A minibinder against a bacterial cupin

The target was a bacterial cupin, a member of a family known for its barrel of beta strands. The site took in several of those strands and the loops beside them.

The target's sequence: MTRNTRALSYCSVALISAVFSSFVTWQGSKLVAQDVAQTPPAGGNGQLLTQPLPDLPGREVRITLLDRAPGNSSPPHQHPGHHTFGYVIQGTYQFGVNNQPARILKAGDVFYEPPGAIHSVSRNASASEPLKIIVFMVADQRNPSTVNQ

The starting binder, 66 residues with three helices: QPLSDEELERMIRRNFEQHKEAVENSPALRAAAEEAGDYIDDYEEFKEAQREYYRERGANAEELYV

Predicted starting complex, target first:
């Protein structure tokens, strides 16, 4: 995953050429801080990012690649204290929370699990194709990621 | 680390049973799968479709829920 470096606006234009040296150093530091790209482990699941949120103590963002075998289901579970968002990259996802009827989601579709909701149905609905999902969690550092039901 | 043959067989059997159960409990899901040509009710046929999945992923095929 590669992120474009954001150009920073210049608050003032220095007429001395030494300013260019400072700009290059500052941009270099920004590049390291902004472009954290992680390649998922070859052929499967991967933790892509864990980023504490300094202005929201006790919170962090987690981004995970889920890769599920055809037909595979997770047991019912919940994510206590966490906001869980998903984006289906590839495949067919049967998704249900609490007592709601499960829905079929496809590439491009999104979903949300509020904190403490029971992820009651989590299944690769294809008998032959992989399911890939990017999961984005605004996590509560004080709680476990997942609790089975 | 590579999955043993016994581990692989166990995972594929689990996936097959989960797939069967879901399809048996949802006529709409079964009809959609059949229309798409994505319904497999024979274990050996299902197993053949699974081999490429696990070959490509190895140990990273272990289940992760989020």
């Amino acid at each position: 995953m590669t992120r474009n470096t954001r150009a920073l606006s210049y608050c003032s234009v220095a007429l001395i050429s030494a300013v260019f040296s400072s700009f290059v150093t500052w941009q270099g530091s920004k590049l390291v801080a902004q472009d954290v790209a992680q390649t998922p482990p070859a052929g499967g699941n991967g933790q892509l990012l864990t980023q504490p949120l300094p202005d929201l103590p006790g919170r962090e963002v987690r981004i995970t690649l889920l890769d599920r075998a055809p037909g595979n289901s997770s047991p019912p579970h919940q994510h206590p204290g966490h906001h869980t968002f998903g984006y289906v990259i590839q495949g067919t996802y049967q998704f249900g929370v609490n007592n709601q009827p499960a829905r079929i989601l496809k590439a491009g579709d999104v979903f949300y699990e509020p904190p403490g909701a029971i992820h009651s149905v989590s299944r690769n609905a294809s008998a032959s194709e992989p399911l890939k999902i990017i999961v984005f969690m605004v996590a509560d550092q004080r709680n476990p990621s997942t609790v089975n039901q | 680390q590579p999955l043993s043959d016994e581990e692989l067989e166990r995972m594929i059997r689990r996936n097959f049973e989960q797939h069967k159960e879901a399809v048996e409990n949802s006529p709409a899901l079964r009809a959609a799968a059949e229309e798409a040509g994505d319904y497999i009710d024979d274990y050996e046929e299902f197993k053949e479709a699974q081999r490429e999945y696990y070959r490509e992923r190895g140990a990273n095929a272990e289940e992760l829920y989020v």

Every structure here was computed, and every binding outcome was inferred from those predictions rather than measured.

At the start, the binder's first helix lay against target N72, S73, R123 and A127. Its third helix ran along target D67 to P70, and its tail reached target L66, V135 and M137. All mutations were in the binder, and each variant was built on the running best and compared with it.

1. We began with R14→K in the first helix, where the arginine only grazed target N72. The predicted hold on the target was neither tighter nor looser. Lysine grazed the same residue, so trading one long, positive side chain for another at the rim probably mattered little. The starting design stayed.

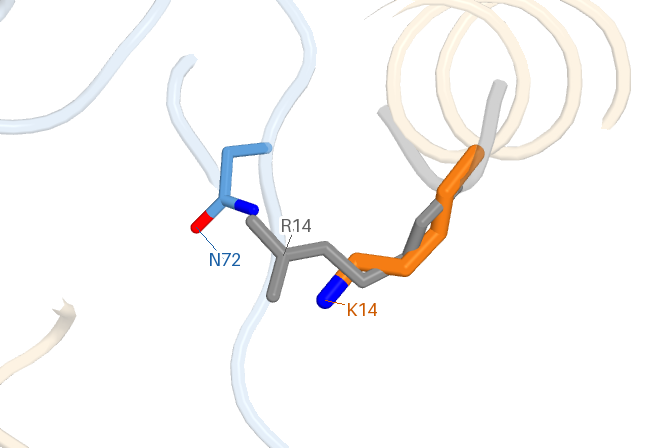
R14→K beside target N72, with the old side chain in gray, the new one in orange and the target in blue. Here and below, any dashes link polar atoms that lie close in one sampled model; a bond that most other predictions lack is treated as absent in the text.

2. Next came A22→G, at a first-helix alanine that rested against target R123. Applied to this binder, it was predicted to be beneficial for binding. Glycine hardly reached R123, but binder S26 gained a hydrogen bond to target Q94, and binder L29 met target A125. Removing the methyl group may have let the neighboring surfaces settle together. This became the running best.

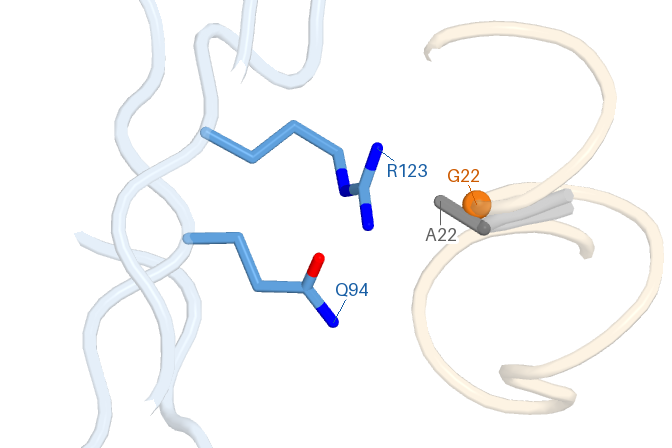
A22→G with target Q94 and R123.

3. N15→Q lengthened a first-helix side chain that lay against target N72 and hydrogen-bonded to it. In this variant, predicted binding was far weaker than in the running best. No reliable placement of the binder emerged, so there were no new contacts to read. Since glutamine keeps the amide, its extra length was the likely trouble. We kept N15.

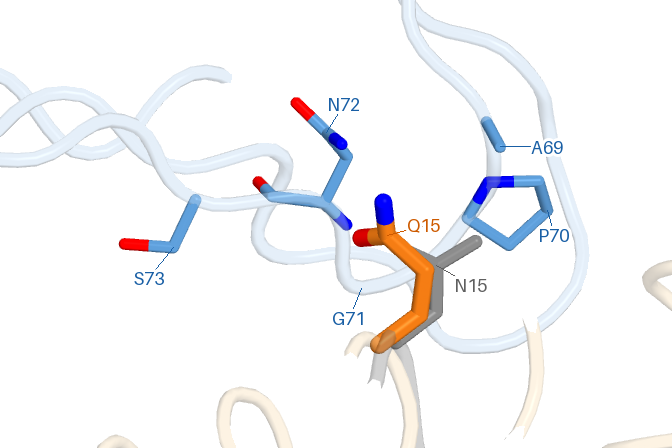
N15→Q with the target stretch from A69 to S73.

4. Q18→E/L64→Q changed two regions. In the first helix, Q18 hydrogen-bonded to target N72 and the S73 backbone; in the tail, L64 leaned on target N45 and L66. Predicted affinity turned out far lower. E18 bonded to S73 but no longer to N72, Q64 made only glancing contacts, and the bond from binder S26 to target Q94 disappeared. Either the new charge or the lost leucine packing could have been responsible, and neither mutation was kept.

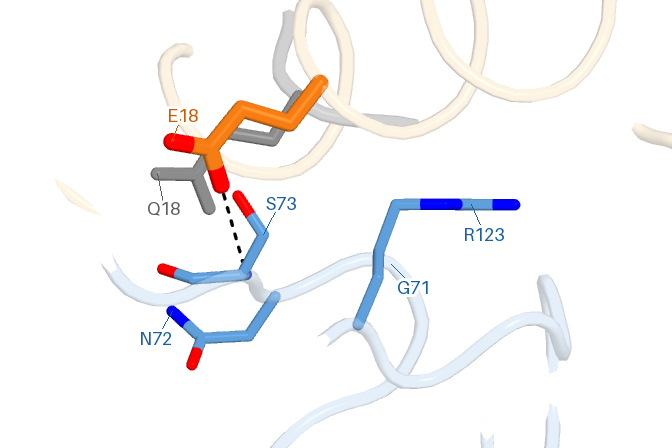
Q18→E among target G71, N72, S73 and R123.

5. H19→Q replaced a first-helix histidine that sat against target A127. It yielded a far looser binder in the prediction. Glutamine merely brushed target G71 and A127, and binder F46 lost its own contact with A127. A flat ring probably covered this small nonpolar patch better than a flexible amide could. The variant was dropped.

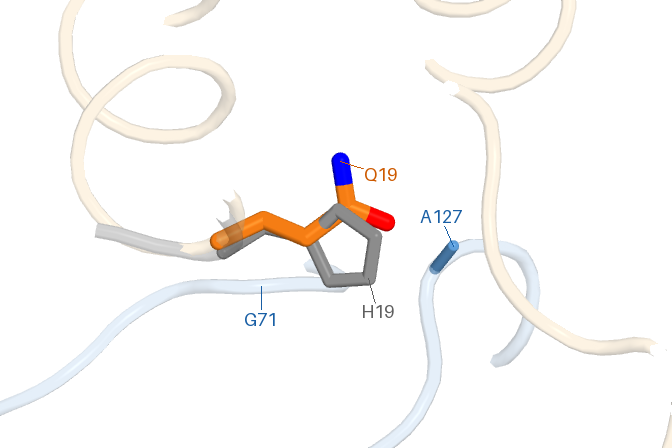
H19→Q near target G71 and A127.

6. In N15→F/Y53→R, the asparagine had bonded to target N72. The tyrosine, in the third helix, had lain across target D67 to P70 and P130, hydrogen-bonding to D67 and the nearby backbone. The modelled hold was far looser. The complex could not be predicted with confidence, leaving no contacts to interpret and no way to separate the two mutations. Both were set aside.

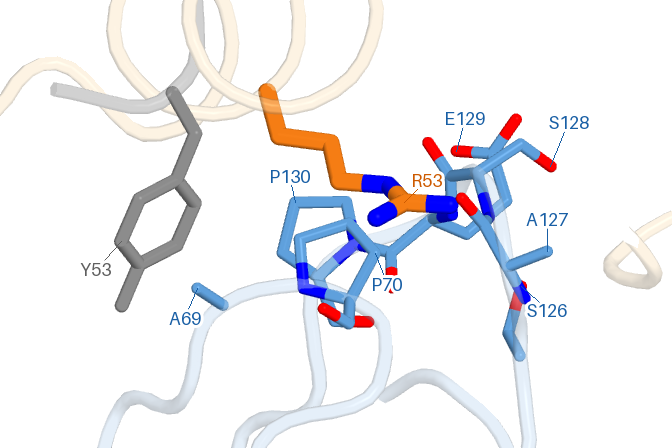
Y53→R, laid onto the earlier design's pose, with target A69, P70 and S126 to P130.

7. Q50→N shortened a third-helix side chain that hydrogen-bonded to the backbone of target P70. This was predicted to benefit binding. Asparagine rested against P70 and bonded to the backbone of target A127 instead, while binder F46 gained contact with P70 and binder D38 with A127. The shorter amide seemed to fit better between the two target loops. N50 joined G22 in the running best.

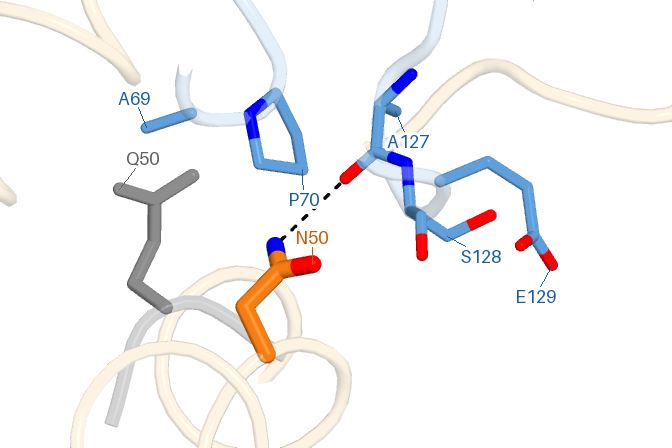
Q50→N with target A69, P70 and A127 to E129.

8. G22→D/Y53→I altered the glycine that skimmed target R123 and the tyrosine that bonded to target D67 and the A69 backbone. In this variant, computed binding was far weaker. D22 formed a salt bridge with R123, while I53 kept nonpolar contacts but lost the tyrosine's hydrogen bonds. Binder Q18 also let go of target S73. The salt bridge apparently could not offset these losses, although neither mutation was tested alone. We kept neither.

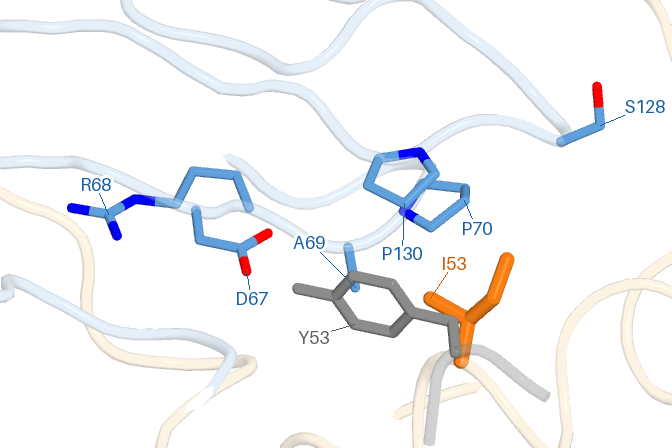
Y53→I with target D67 to P70, S128 and P130.

9. L29→A trimmed a second-helix leucine that touched target Q94 and A125. Predicted affinity turned out essentially unchanged. Alanine made only faint contacts, but binder A32 came to rest on target I104, perhaps making up the difference. The running best retained its leucine.

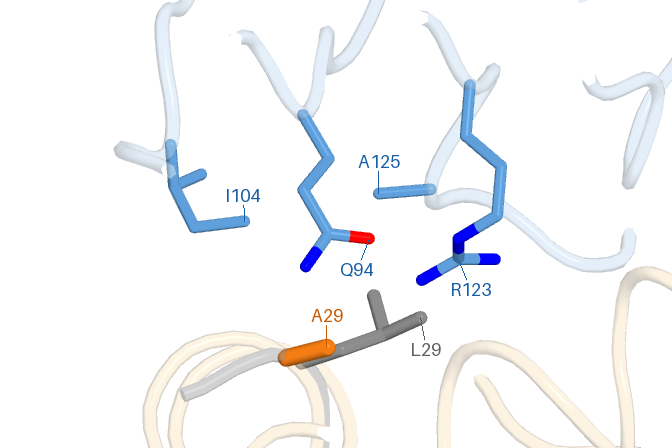
L29→A with target Q94, I104, R123 and A125.

10. Y53→R, now alone, replaced the tyrosine spanning target D67, A69, P70 and P130. It yielded a binder predicted to be far looser. Arginine still touched both prolines and bonded to the backbone of target S128, but it formed no salt bridge with D67 and lost the contacts there and at A69. The site probably favored a rigid ring with a well-placed hydroxyl over a complementary charge. Y53 stayed.

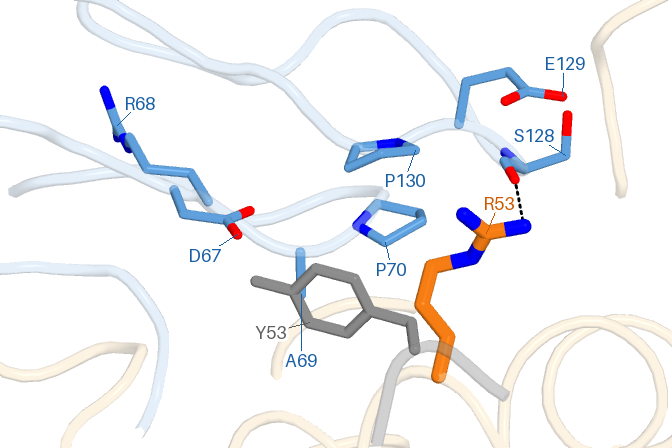
Y53→R with target D67 to P70 and S128 to P130.

11. Q18→S/H19→F changed neighbors in the first helix, where Q18 bonded to the backbone of target S73 and H19 touched target A127. The predicted hold was tighter. Serine hydrogen-bonded to target S73, R123 and the G71 backbone, and phenylalanine spread over target A125 to A127. Binder E21 gained a salt bridge to R123, although some hydrogen bonds were lost, including that from binder N15 to target N72. A small polar residue beside a larger ring may have seated the helix better. The credit belonged to the pair, and both were carried forward.

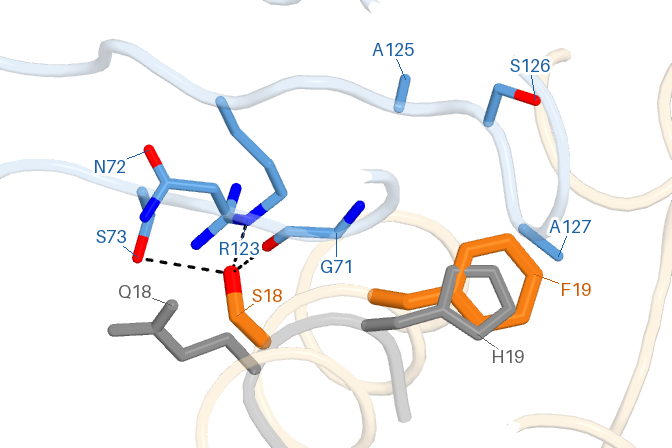
Q18→S/H19→F with target G71 to S73, R123 and A125 to A127.

12. D38→H lay in a binder loop, where aspartate hydrogen-bonded to target S126 and S128 and to the backbone of A127 and S128. The mutation was predicted to be detrimental to binding. Histidine kept a bond to S128 and made a backbone bond with A127, but lost S126. A compact carboxylate was probably better at accepting bonds from clustered hydroxyl and backbone NH groups. We kept D38.

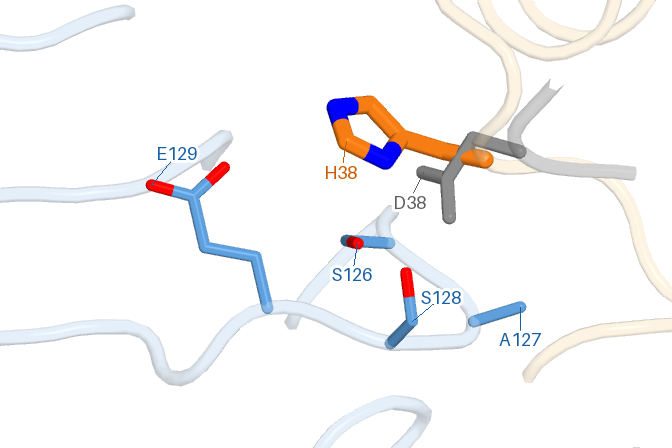
D38→H beside target S126 to E129.

13. A32→E put a charge at a second-helix position that had no lasting contact with the target. In this variant, modelled binding was about as strong as in the running best. Glutamate formed a salt bridge with target K106, while binder V66 lost contact with target M137. Surface salt bridges often gain little over contact with water, which may have applied here. The mutation was not adopted.

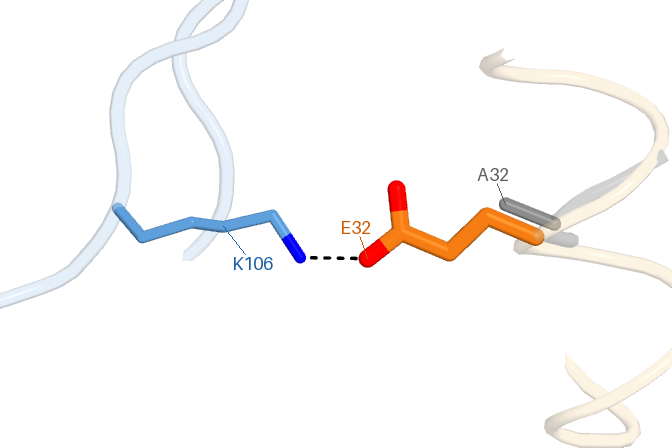
A32→E with target K106.

14. L64→D replaced the tail leucine that lay against target N45. Predicted affinity turned out about the same. Aspartate scarcely reached target L66, and binder V66 slipped off target M137, so this packing seemed dispensable. That cast some suspicion on Q18→E in variant 4, though both the background and the replacement at 64 differed. L64 remained.

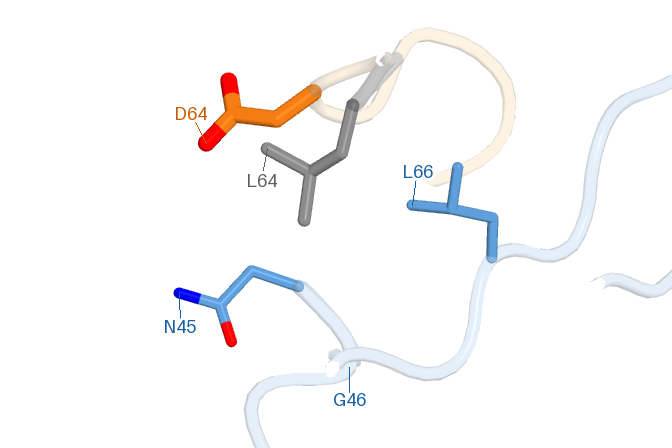
L64→D near target N45, G46 and L66.

15. K20→M changed a first-helix lysine that did not consistently touch the target. It yielded a binder predicted to be equivalent to the running best. Methionine found no partner either, presumably because the position lay outside the interface. A backbone bond from binder G22 to target Q94 vanished without evident cost. We kept K20.

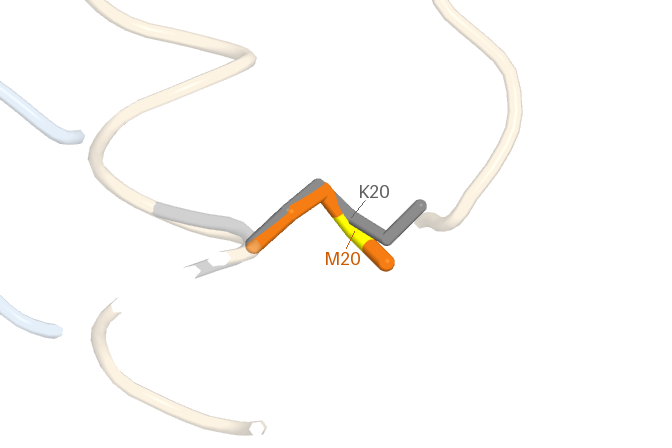
K20→M, with no target residue close enough to be drawn.

16. N15→W/Y53→I replaced the asparagine nestled against target G71 and N72 and the tyrosine bonded to target D67 and the A69 backbone. The computed hold was far looser. With no trustworthy arrangement of the complex, contacts could not explain the result. Crowding at 15 and loss of the hydroxyl at 53 were both plausible, and the pair was discarded.

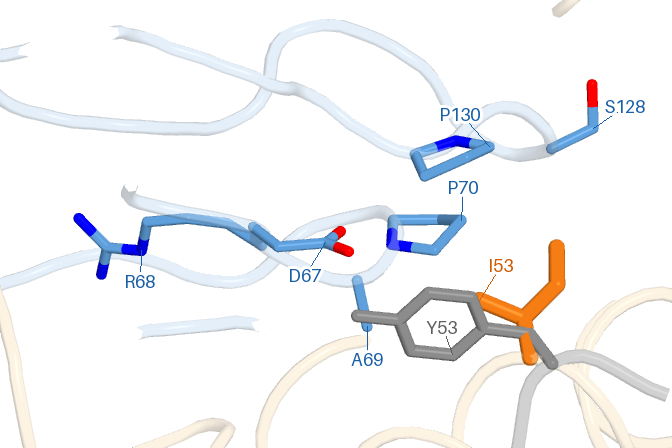
Y53→I amid target D67 to P70, S128 and P130.

17. E63→S shortened a tail residue that rested on target N72. Applied to this binder, it was predicted to be neutral for binding. Serine hydrogen-bonded to the backbone of target D67 and touched target R68, apparently exchanging one modest attachment for another. The running best kept E63.

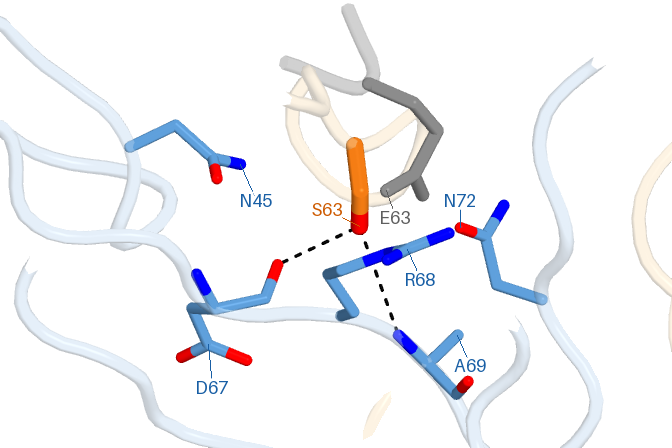
E63→S with target N45, D67 to A69 and N72.

The best design overall was variant 11, which carried Q18→S/H19→F/A22→G/Q50→N. It was predicted to bind far better than the start, and its interface was modelled with confidence.

Its sequence: QPLSDEELERMIRRNFESFKEGVENSPALRAAAEEAGDYIDDYEEFKEANREYYRERGANAEELYV

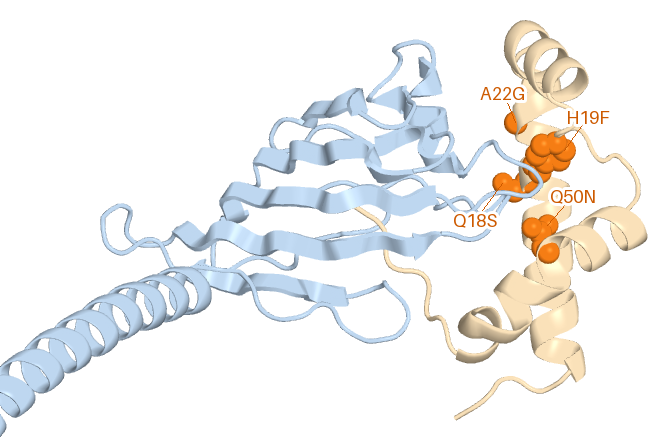
The whole final complex, with the target in pale blue, the binder in pale orange and the side chains that differ from the start as orange spheres.

So what did this target want from a binder? The predictions favored a close fit to two target stretches, D67 to S73 and R123 to P130. On the binder's third helix, that meant tyrosine at 53, offering a ring to the target's prolines and a hydroxyl to its D67, and a short amide at 50 to span the two stretches. In the binder's loop, it meant aspartate at 38, facing the target's serines and backbone.

On the first helix, the predictions favored asparagine at 15, glycine at 22, and a small hydroxyl at 18 paired with an aromatic ring at 19. Binder E21 and R57 supplied salt bridges, and binder F46, Y65 and V66 added packing, but none of these was mutated, so their importance remained untested. Binder positions 14, 20, 29, 32, 63 and 64 each tolerated a single mutation without predicted gain.

The predictions argued against glutamine at 19, histidine at 38 and enlarging residue 15, and every variant lacking Y53 fared far worse. A new salt bridge was no guarantee of improvement. What they favored was side chains whose length and shape let several neighboring residues meet the target together.